Researcher: The surface this antibody Fv covers is a patch of strands and loops, mixing aromatic and acidic side chains, on a YopX protein domain-containing protein from Bacillota.

The target sequence is MAKFEWIEFEVTEDIYWDDWGRFVKVFSKGQICKGKLYDDGVIVAESPYYEGISDSVDLSRIKILHDN

The starting design is VH: EVQLLESGGGLVRPGGSLRLSCAASEFTIRSYAMVWVRQAPGKGLEWVSAISRFVGAPYYADSVKSRFTISRDNSKNTLYLQMNSLRAEDTAVYYCARIERASHHDFDLWGRGTLVTVSS VL: QSVLTQPPSVSAAPGQKVAVSCSGSSSEDGNFKISWYQQLPGTAPKLLIYDNYRRTSGIPDRFSGSKSGTSATLGITGLQTGDEADYYCGTFDSELSTNVFGGGTRLTVL

Here is the predicted structure of the unmutated complex.
């Protein structure tokens, strides 16, 4: 299927997702998280607050970390 | 296969109670918003209740509020609808459904339904 | 709150095309997203279209969705007898945190 690579990113602003018409915080500023970076530039990550729930993250609110 | 299976429907008198179950196969119910939708005989679809994906908050249509309770048991991978103070107008086939896409409200997977008949 | 109005019935011959309308009188200013569901006789509904025009995986491209203002349309071309079903539009009312369905449209293929 679609190729991805694991990356780490830092959350630079709080990220919210819709929960039945209410926005919930799914990532907080300053968190270091793992995500799947796909060929089209989309990053999918699991929220540290909601086990098993992943979605695309707002790229303007993260900074990809390049570590070795 | 990925599926939903409702059970617990039947004949009940007005004022009675019934609990519907919706067993999920090959996906984890905890990870999705789940809904109940009903359809009275010969009528259209009516959304009844939802349990939200992230915080698991319950939501209800005005027609069932305070009488019905949606819940889920993650250890049994099962969604429930507790129906109290049943009325004749609650007679319907009850479907459970899943919302696969986070932050969306389209029902991508439906069970086959279970019939609830409320009659004297 | 949102209200979705559909014609009660439409019909056409095999091979022809039809349009099923879904008119909103929503307070959401036409910013709402419409889904379409097919219910074949004696079966559960099936999601055909979401986000106004996106087909669910496995739905042939002879099914299409469109939206103009507060009105949405399900188009079906190359009609087959197996398309005979009830069709429902649905939306989410974010102010009330409720889902709303249209009254349904029965398609007869003659």
């Amino acid at each position: 299927m679609a190729k991805f690579e694991w990356i780490e990113f830092e959350v630079t602003e709080d990220i919210y997702w819709d929960d039945w018409g209410r926005f919930v915080k799914v990532f907080s500023k300053g968190q270091i998280c793992k995500g799947k970076l796909y060929d089209d530039g989309v990053i999918v990550a699991e929220s540290p607050y909601y086990e098993g729930i992943s979605d695309s993250v707002d790229l303007s609110r993260i900074k990809i970390l390049h570590d070795n | 296969e990925v599926q939903l299976l409702e059970s617990g429907g039947g004949l009940v008198r007005p004022g009675g109670s019934l609990r519907l179950s919706c067993a999920a196969s090959e996906f984890t119910i905890r990870s999705y918003a789940m809904v109940w939708v009903r359809q009275a005989p010969g009528k259209g679809l009516e959304w009844v209740s939802a349990i939200s994906r992230f915080v698991g908050a319950p939501y209800y249509a005005d027609s069932v509020k305070s009488r019905f309770t949606i819940s889920r048991d993650n250890s049994k991978n099962t969604l429930y609808l507790q129906m109290n103070s049943l009325r004749a107008e609650d007679t319907a086939v009850y479907y459970c459904a899943r919302i696969e896409r986070a932050s969306h409200h389209d029902f991508d997977l439906w069970g086959r339904g279970t019939l609830v008949t409320v009659s004297s | 709150q949102s209200v979705l109005t559909q014609p009660p019935s439409v019909s056409a011959a095999p091979g022809q095309k039809v349009a099923v309308s879904c008119s909103g009188s929503s307070s959401e200013d036409g910013n709402f997203k419409i889904s379409w569901y097919q219910q074949l006789p004696g079966t559960a509904p099936k999601l055909l279209i979401y986000d106004n025009y996106r087909r669910t995986s496995g739905i042939p491209d002879r099914f299409s969705g469109s939206k103009s203002g507060t009105s949405a349309t399900l188009g079906i071309t190359g009609l087959q007898t197996g398309d005979e079903a009830d069709y429902y539009c649905g939306t989410f009312d974010s102010e009330l945190s409720t889902n709303v369905f249209g009254g349904g449209t029965r398609l007869t293929v003659l």

Numbering is sequential along each chain. How does the binder sit?

Modeller: Every structure and binding verdict here comes from computation, not experiment. Target Trp20 is surrounded by side chains from both antibody chains. Heavy-chain CDR-H2 hydrogen-bonds to target Asp19 and lays Phe54 against target Trp17, Asp19, Val24, Val26, Tyr50 and Ile53, while CDR-H3 reaches target Asp18 and Asp55.

Researcher: What does heavy-chain p.Ser31Ile do in CDR-H1?

Modeller: The calculation is indifferent to it. Serine grazes target Gly52 and Ile53, and isoleucine rests more fully on Gly52. CDR-H3 picks up target Trp17, but heavy-chain Trp47 loses Trp20, so the changes may cancel. Serine stays.

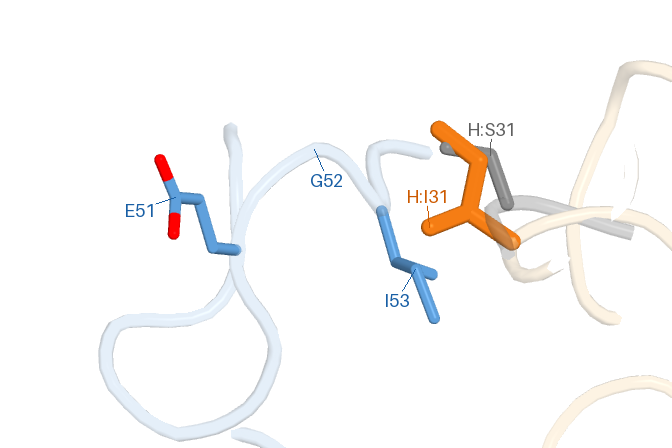
Heavy-chain p.Ser31Ile is shown by target Glu51, Gly52 and Ile53, with the old side chain gray, the new one orange and target residues blue. Here and below, any dashes link polar atoms that lie close in one sampled model; the discussion ignores those that don't recur across predictions.

Researcher: And heavy-chain p.Phe54Lys, in CDR-H2?

Modeller: That is a large predicted loss. The model cannot place the mutant reliably, so its contacts are unknown. Phenylalanine occupies a mostly hydrophobic patch, where burying a charge is probably costly.

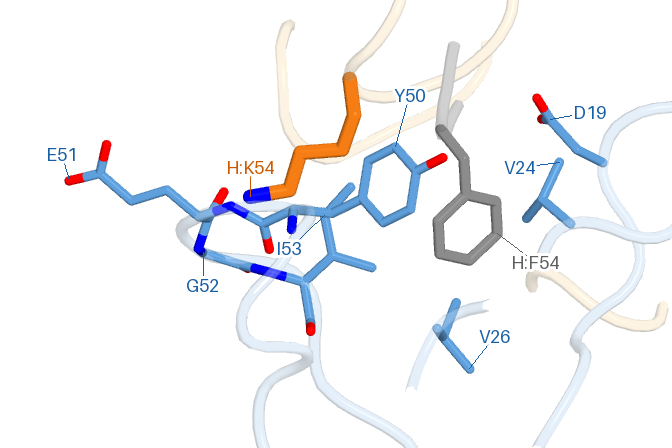
Heavy-chain p.Phe54Lys is laid onto the earlier design's pose, near target Asp19, Val24, Val26, Tyr50 and Ile53.

Researcher: What about heavy-chain p.Ser52His/p.Tyr59Asp, in the same loop?

Modeller: The pair is disfavored by the calculation. Ser52 hydrogen-bonds to target Asp19 and Tyr59 leans on target Trp20, whereas the mutant has no dependable placement. Histidine may crowd the site, or aspartate may be a poor neighbour for the tryptophan; the two cannot be separated.

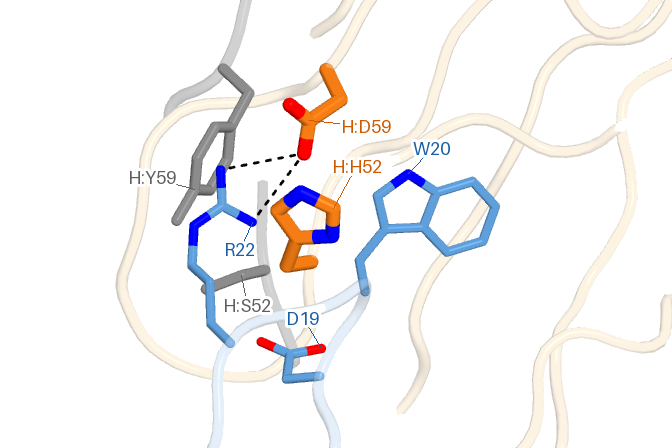
Heavy-chain p.Ser52His/p.Tyr59Asp appears with target Asp19, Trp20 and Arg22.

Researcher: Suppose heavy-chain p.Phe54His comes with light-chain p.Phe92Ser/p.Ser94Thr/p.Ser97Thr in CDR-L3.

Modeller: That mutant is far less likely to bind, by the model, and its position is uncertain. Originally, light-chain Phe92 covers target Trp20 and Gly21, Ser97 makes a backbone hydrogen bond to Trp20, and Ser94 has no lasting contact. Replacing both phenylalanines with polar residues plausibly weakens two hydrophobic regions, though no single mutation can be blamed.

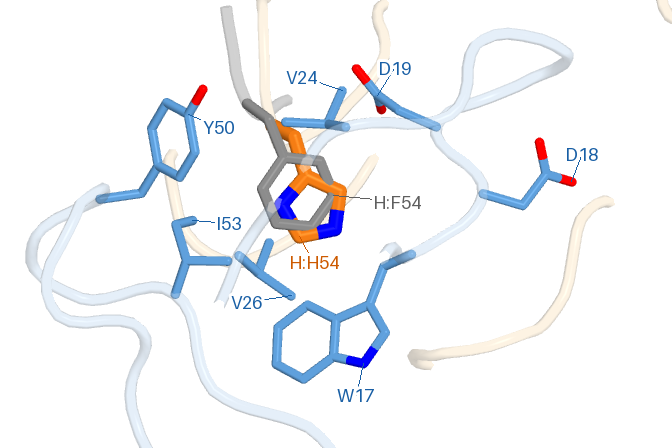
Heavy-chain p.Phe54His is drawn among target Trp17, Asp19, Val24, Val26, Tyr50 and Ile53.

Researcher: How does heavy-chain p.Ala33Thr/p.Val55Leu fare?

Modeller: It is favored by the calculation and becomes the working design. In CDR-H1, Ala33 only brushes target Trp20, while threonine sits against it. In CDR-H2, Leu55 keeps the backbone hydrogen bond to target Asp19 and meets Val24, where valine meets Tyr50. Both are modest enlargements that may fill space better, and either could be responsible.

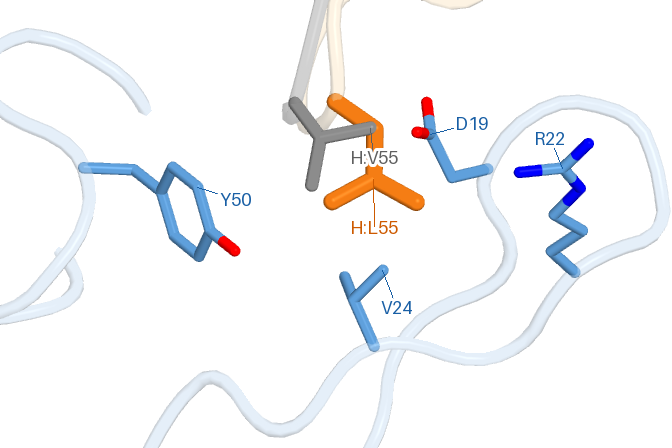
Heavy-chain p.Val55Leu is shown beside target Asp19, Arg22, Val24 and Tyr50.

Researcher: On that background, what of heavy-chain p.Leu55Ile/p.Ala57Asp/p.Tyr59Arg with light-chain p.Phe92Ile?

Modeller: The combination is computed to be unfavorable. Heavy-chain residue 55 shifts its backbone hydrogen bond from target Asp19 to Arg22 and leaves Val24, and Asp57 loses alanine's faint touch on Arg22. Arg59 keeps Trp20 and bonds to the Asp19 backbone, but replaces tyrosine's hydrogen bond to Arg22 with a nearby like charge. Light-chain Ile92 keeps Trp20 without Gly21. Repulsion and a disturbed CDR-H2 may outweigh new CDR-H3 contacts, so the set is dropped.

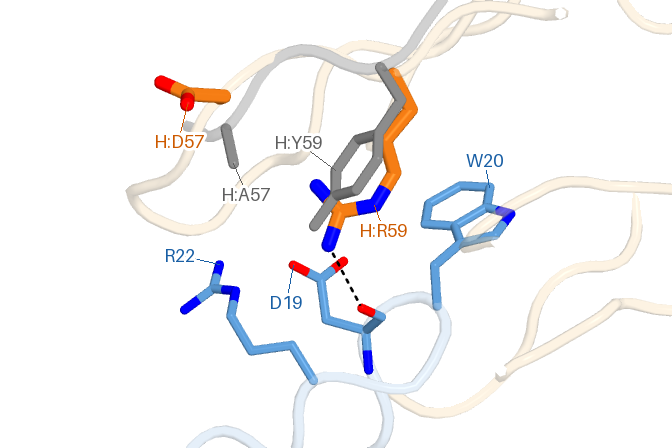
Heavy-chain p.Tyr59Arg/p.Ala57Asp is pictured with target Asp19, Trp20 and Arg22.

Researcher: What happens with heavy-chain p.Phe54Ile?

Modeller: It brings a large predicted gain and joins the working design. Isoleucine retains target Trp17, Asp19, Val24 and Tyr50 and the backbone hydrogen bond, giving up Val26 and Ile53. Heavy-chain Arg30 now reaches target Ile53 and the Glu51 backbone, and heavy-chain Arg53 forms a salt bridge with target Asp55, although CDR-H3 loosens its hold. I infer that a smaller, still hydrophobic side chain lets the neighbouring loops settle closer.

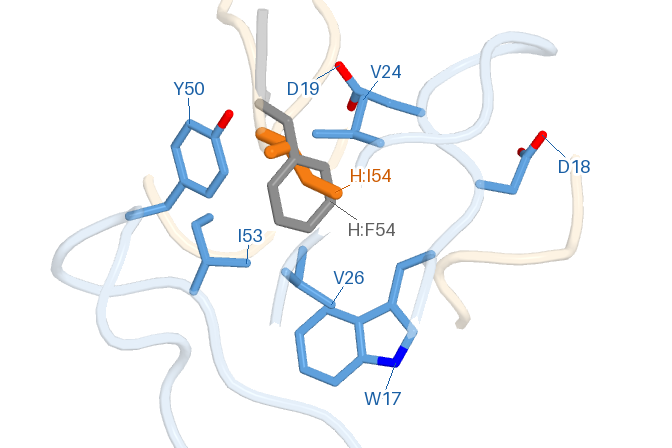
Heavy-chain p.Phe54Ile is shown among target Trp17, Asp19, Val24, Val26, Tyr50 and Ile53.

Researcher: Given the acidic surface, how about heavy-chain p.Ser52Arg?

Modeller: The calculation strongly disfavors it. Serine hydrogen-bonds to target Asp19; arginine bonds to that residue's backbone and extends over Trp20 to the like-charged Arg22. Heavy-chain Val35 and light-chain Ser97 both lose Trp20, and a new salt bridge from heavy-chain Arg101 to target Asp55 does not compensate. This spot appears to need something small.

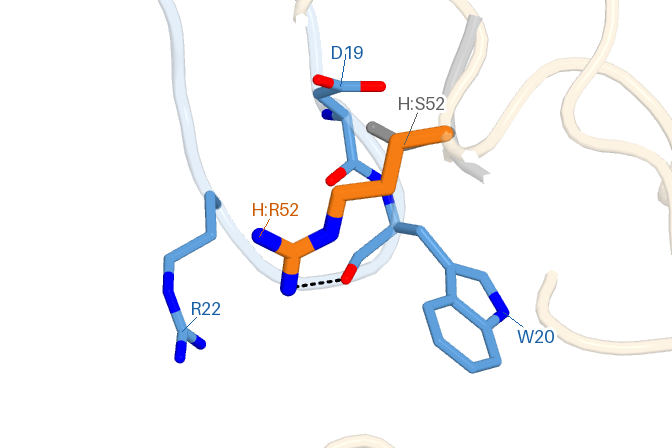
Heavy-chain p.Ser52Arg appears beside target Asp19, Trp20 and Arg22.

Researcher: And heavy-chain p.Ile54Phe/p.Tyr59Asn?

Modeller: The predicted loss is large. Phenylalanine regains target Val26 and Ile53 but lacks the backbone hydrogen bond to Asp19, and heavy-chain Arg30 and Ser31 lose their hold on the target's Glu51 to Ile53 loop. Asn59 keeps Trp20 and adds a hydrogen bond to Arg22. Undoing the isoleucine probably explains much of this, given its effect alone, but asparagine may contribute.

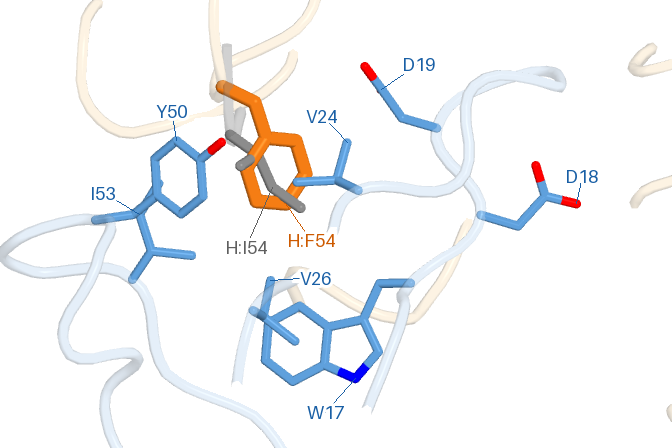
Heavy-chain p.Ile54Phe is drawn with target Trp17, Asp19, Val24, Val26, Tyr50 and Ile53.

Researcher: What does heavy-chain p.Ile54Asn give?

Modeller: By the model, a design much less likely to bind, with no trustworthy arrangement on the target. Asparagine is close to isoleucine in size, but its polar amide presumably suits target Trp17, Val24 and Tyr50 poorly. Compactness alone seems insufficient.

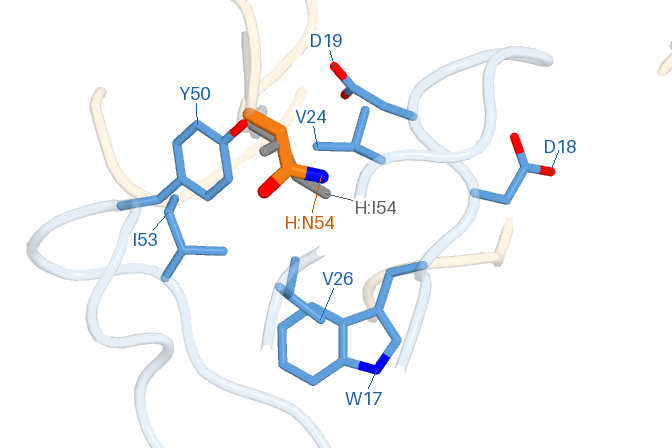
Heavy-chain p.Ile54Asn is pictured near target Trp17, Asp19, Val24 and Tyr50.

Researcher: Consider heavy-chain p.Leu55Phe/p.Tyr59Arg/p.Ala102Val with light-chain p.Thr98Lys.

Modeller: Together they are computed to be unfavorable. Heavy-chain Phe55 keeps leucine's contacts with target Asp19, Arg22, Val24 and Tyr50, Arg59 stays on Trp20, and Val102 gains Trp17 and a firmer hold on Asp55. Light-chain Lys98 loses threonine's marginal contact with Trp20. The likelier cost is indirect: heavy-chain Arg30 lets go of target Glu51 and Ile53, and the salt bridge from heavy-chain Arg53 breaks. Which mutation causes that is unclear.

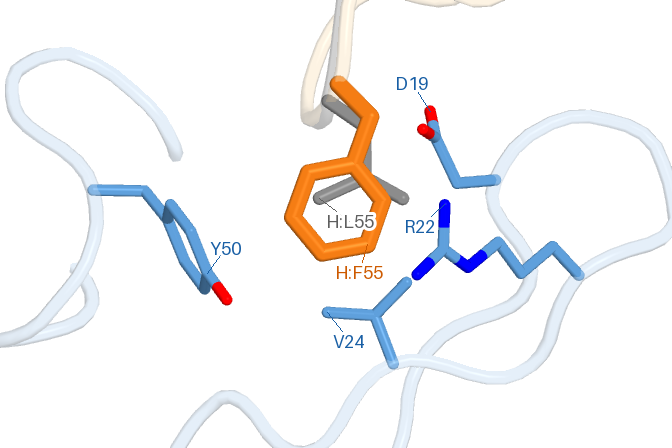
Heavy-chain p.Leu55Phe is shown against target Asp19, Arg22, Val24 and Tyr50.

Researcher: What about heavy-chain p.Ser103Asp, in CDR-H3?

Modeller: It is computed to be neutral. Serine skims target Asp18, aspartate skims Asp55, and heavy-chain Ala102 settles against Asp55. The added charge is probably too peripheral to matter, and the working design keeps serine.

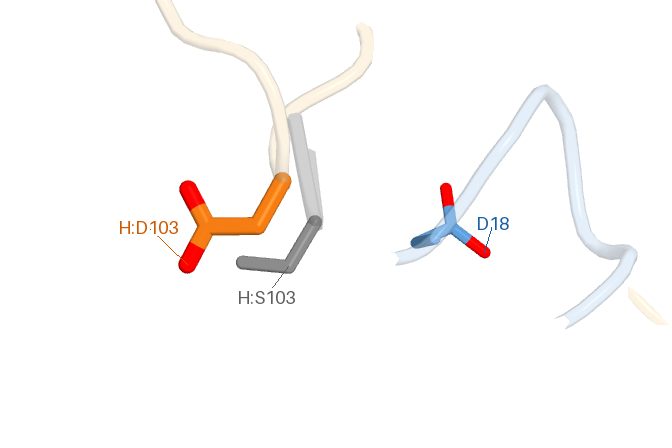
Heavy-chain p.Ser103Asp appears near target Asp18.

Researcher: And heavy-chain p.Ala102Val by itself?

Modeller: There is no clear predicted change, so alanine stays. Valine turns a glancing contact with target Asp55 into a fuller one, but a hydrophobic group probably earns little against an aspartate.

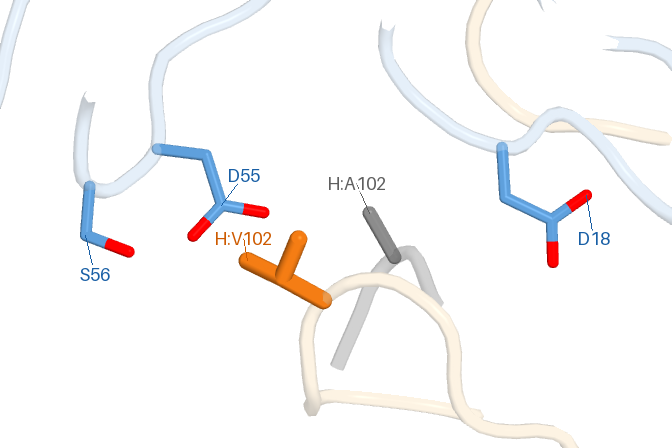
Heavy-chain p.Ala102Val is drawn with target Asp18, Asp55 and Ser56.

Researcher: How does light-chain p.Ser97Gly compare?

Modeller: It is about as likely to bind, by the model, and is not adopted. The hydrogen bond to target Trp20 comes from the binder's backbone and survives with glycine, which suggests the serine side chain is dispensable.

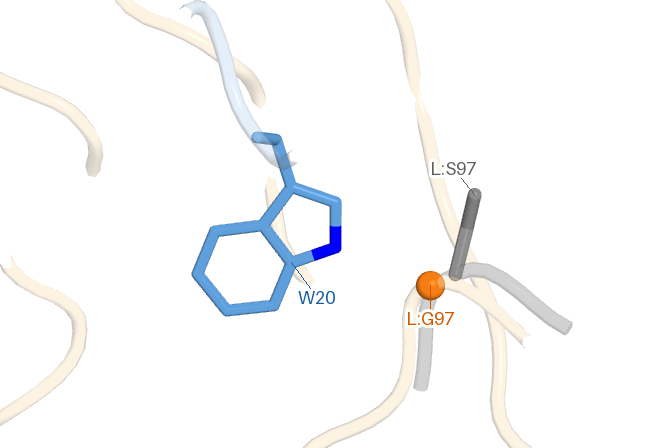
Light-chain p.Ser97Gly is shown beside target Trp20.

Researcher: What of heavy-chain p.Thr28Pro/p.His105Asn?

Modeller: The calculation neither favors nor disfavors the pair, leaving the working design unchanged. Position 28 in CDR-H1 stays off the target either way. In CDR-H3, Asn105 loses histidine's hydrogen bond to target Asp18 and its contact with Trp20, and heavy-chain Val35 and light-chain Ser97 also release Trp20. Heavy-chain His104 takes over the bond to Asp18, which may offset the losses.

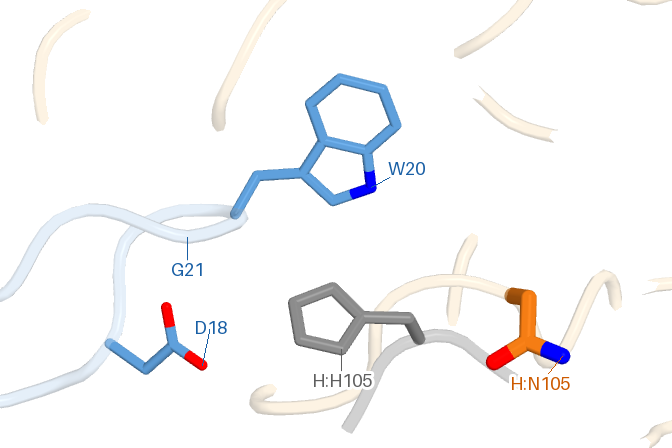
Heavy-chain p.His105Asn is pictured with target Asp18, Trp20 and Gly21.

Researcher: How about heavy-chain p.Ser31Gly/p.Ile99Val/p.Arg101Leu/p.His104Ser?

Modeller: That is a predicted gain, and all four enter the working design. Gly31 gives up serine's hydrogen bond to the backbone of target Gly52. In CDR-H3, Val99 stays on target Trp20, and heavy-chain Phe107 now joins it. Leu101 lightly touches target Ser54 and Asp55, and Ser104 rests on Asp18, where neither predecessor holds a contact. Smaller side chains may let the loop fit more snugly, but the credit belongs to the set.

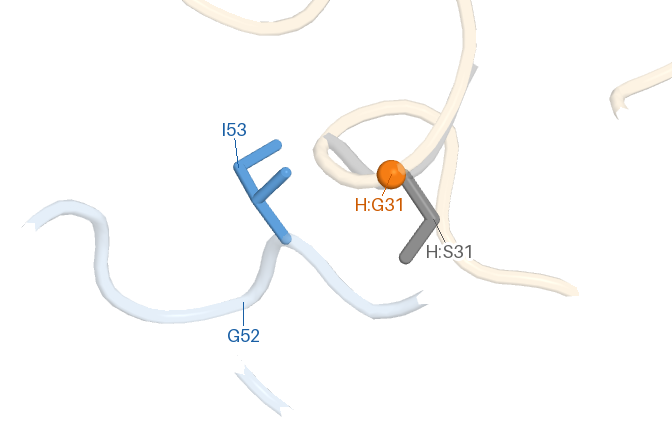
Heavy-chain p.Ser31Gly is shown next to target Gly52 and Ile53.

Researcher: And heavy-chain p.Ile54Lys in this setting?

Modeller: It is strongly disfavored by the calculation. Lysine keeps isoleucine's contacts, which here include target Ile53, and adds Val26 and a hydrogen bond to the Asp18 backbone. However, heavy-chain Arg53 loses its own bond to that backbone, Arg30 leaves target Gly52 and Val35 leaves Trp20. As with the earlier lysine, a charge in hydrophobic surroundings probably costs more than extra contact repays.

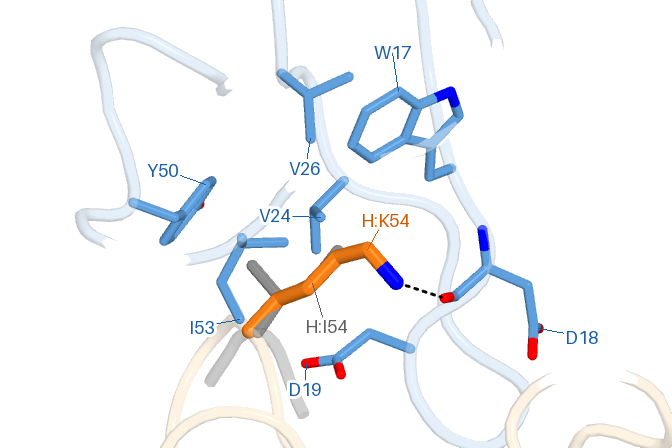
Heavy-chain p.Ile54Lys is drawn among target Trp17, Asp18, Asp19, Val24, Val26, Tyr50 and Ile53.

Researcher: Which design comes out best overall?

Modeller: The one with heavy-chain p.Ser31Gly/p.Ala33Thr/p.Phe54Ile/p.Val55Leu/p.Ile99Val/p.Arg101Leu/p.His104Ser and the original light chain. The model places it confidently and rates it far more likely to bind than the start.

Its sequence is VH: EVQLLESGGGLVRPGGSLRLSCAASEFTIRGYTMVWVRQAPGKGLEWVSAISRILGAPYYADSVKSRFTISRDNSKNTLYLQMNSLRAEDTAVYYCARVELASSHDFDLWGRGTLVTVSS VL: QSVLTQPPSVSAAPGQKVAVSCSGSSSEDGNFKISWYQQLPGTAPKLLIYDNYRRTSGIPDRFSGSKSGTSATLGITGLQTGDEADYYCGTFDSELSTNVFGGGTRLTVL

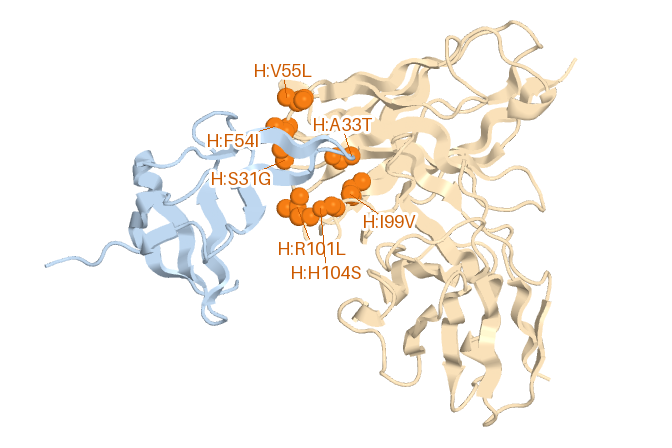
The whole final complex shows the target in pale blue and the binder in pale orange, with side chains that differ from the start as orange spheres.

Researcher: So what does this target want from a binder?

Modeller: The predictions favor enclosing target Trp20 in a largely hydrophobic and aromatic pocket, here built from heavy-chain Thr33, Val35, Trp47, Ala50, Tyr59, Val99, His105 and Phe107, with light-chain Phe92 and Asn99. Target Asp19 is best met by CDR-H2 backbone hydrogen bonds and a small serine at heavy-chain 52. The patch around target Trp17, Val24 and Tyr50 suits a compact hydrophobic residue at heavy-chain 54, with isoleucine the best tried and leucine beside it at 55.

The favored designs also keep heavy-chain Arg30 on the target's Glu51 to Ile53 loop and heavy-chain Arg53 paired with target Asp55. Heavy-chain 102 and 103 and light-chain 97 tolerate the single mutations tried there. The predictions argue against polar or charged residues at heavy-chain 54, bulk at 52, positive charge close to target Arg22, and extra contacts that displace the ones already holding the interface.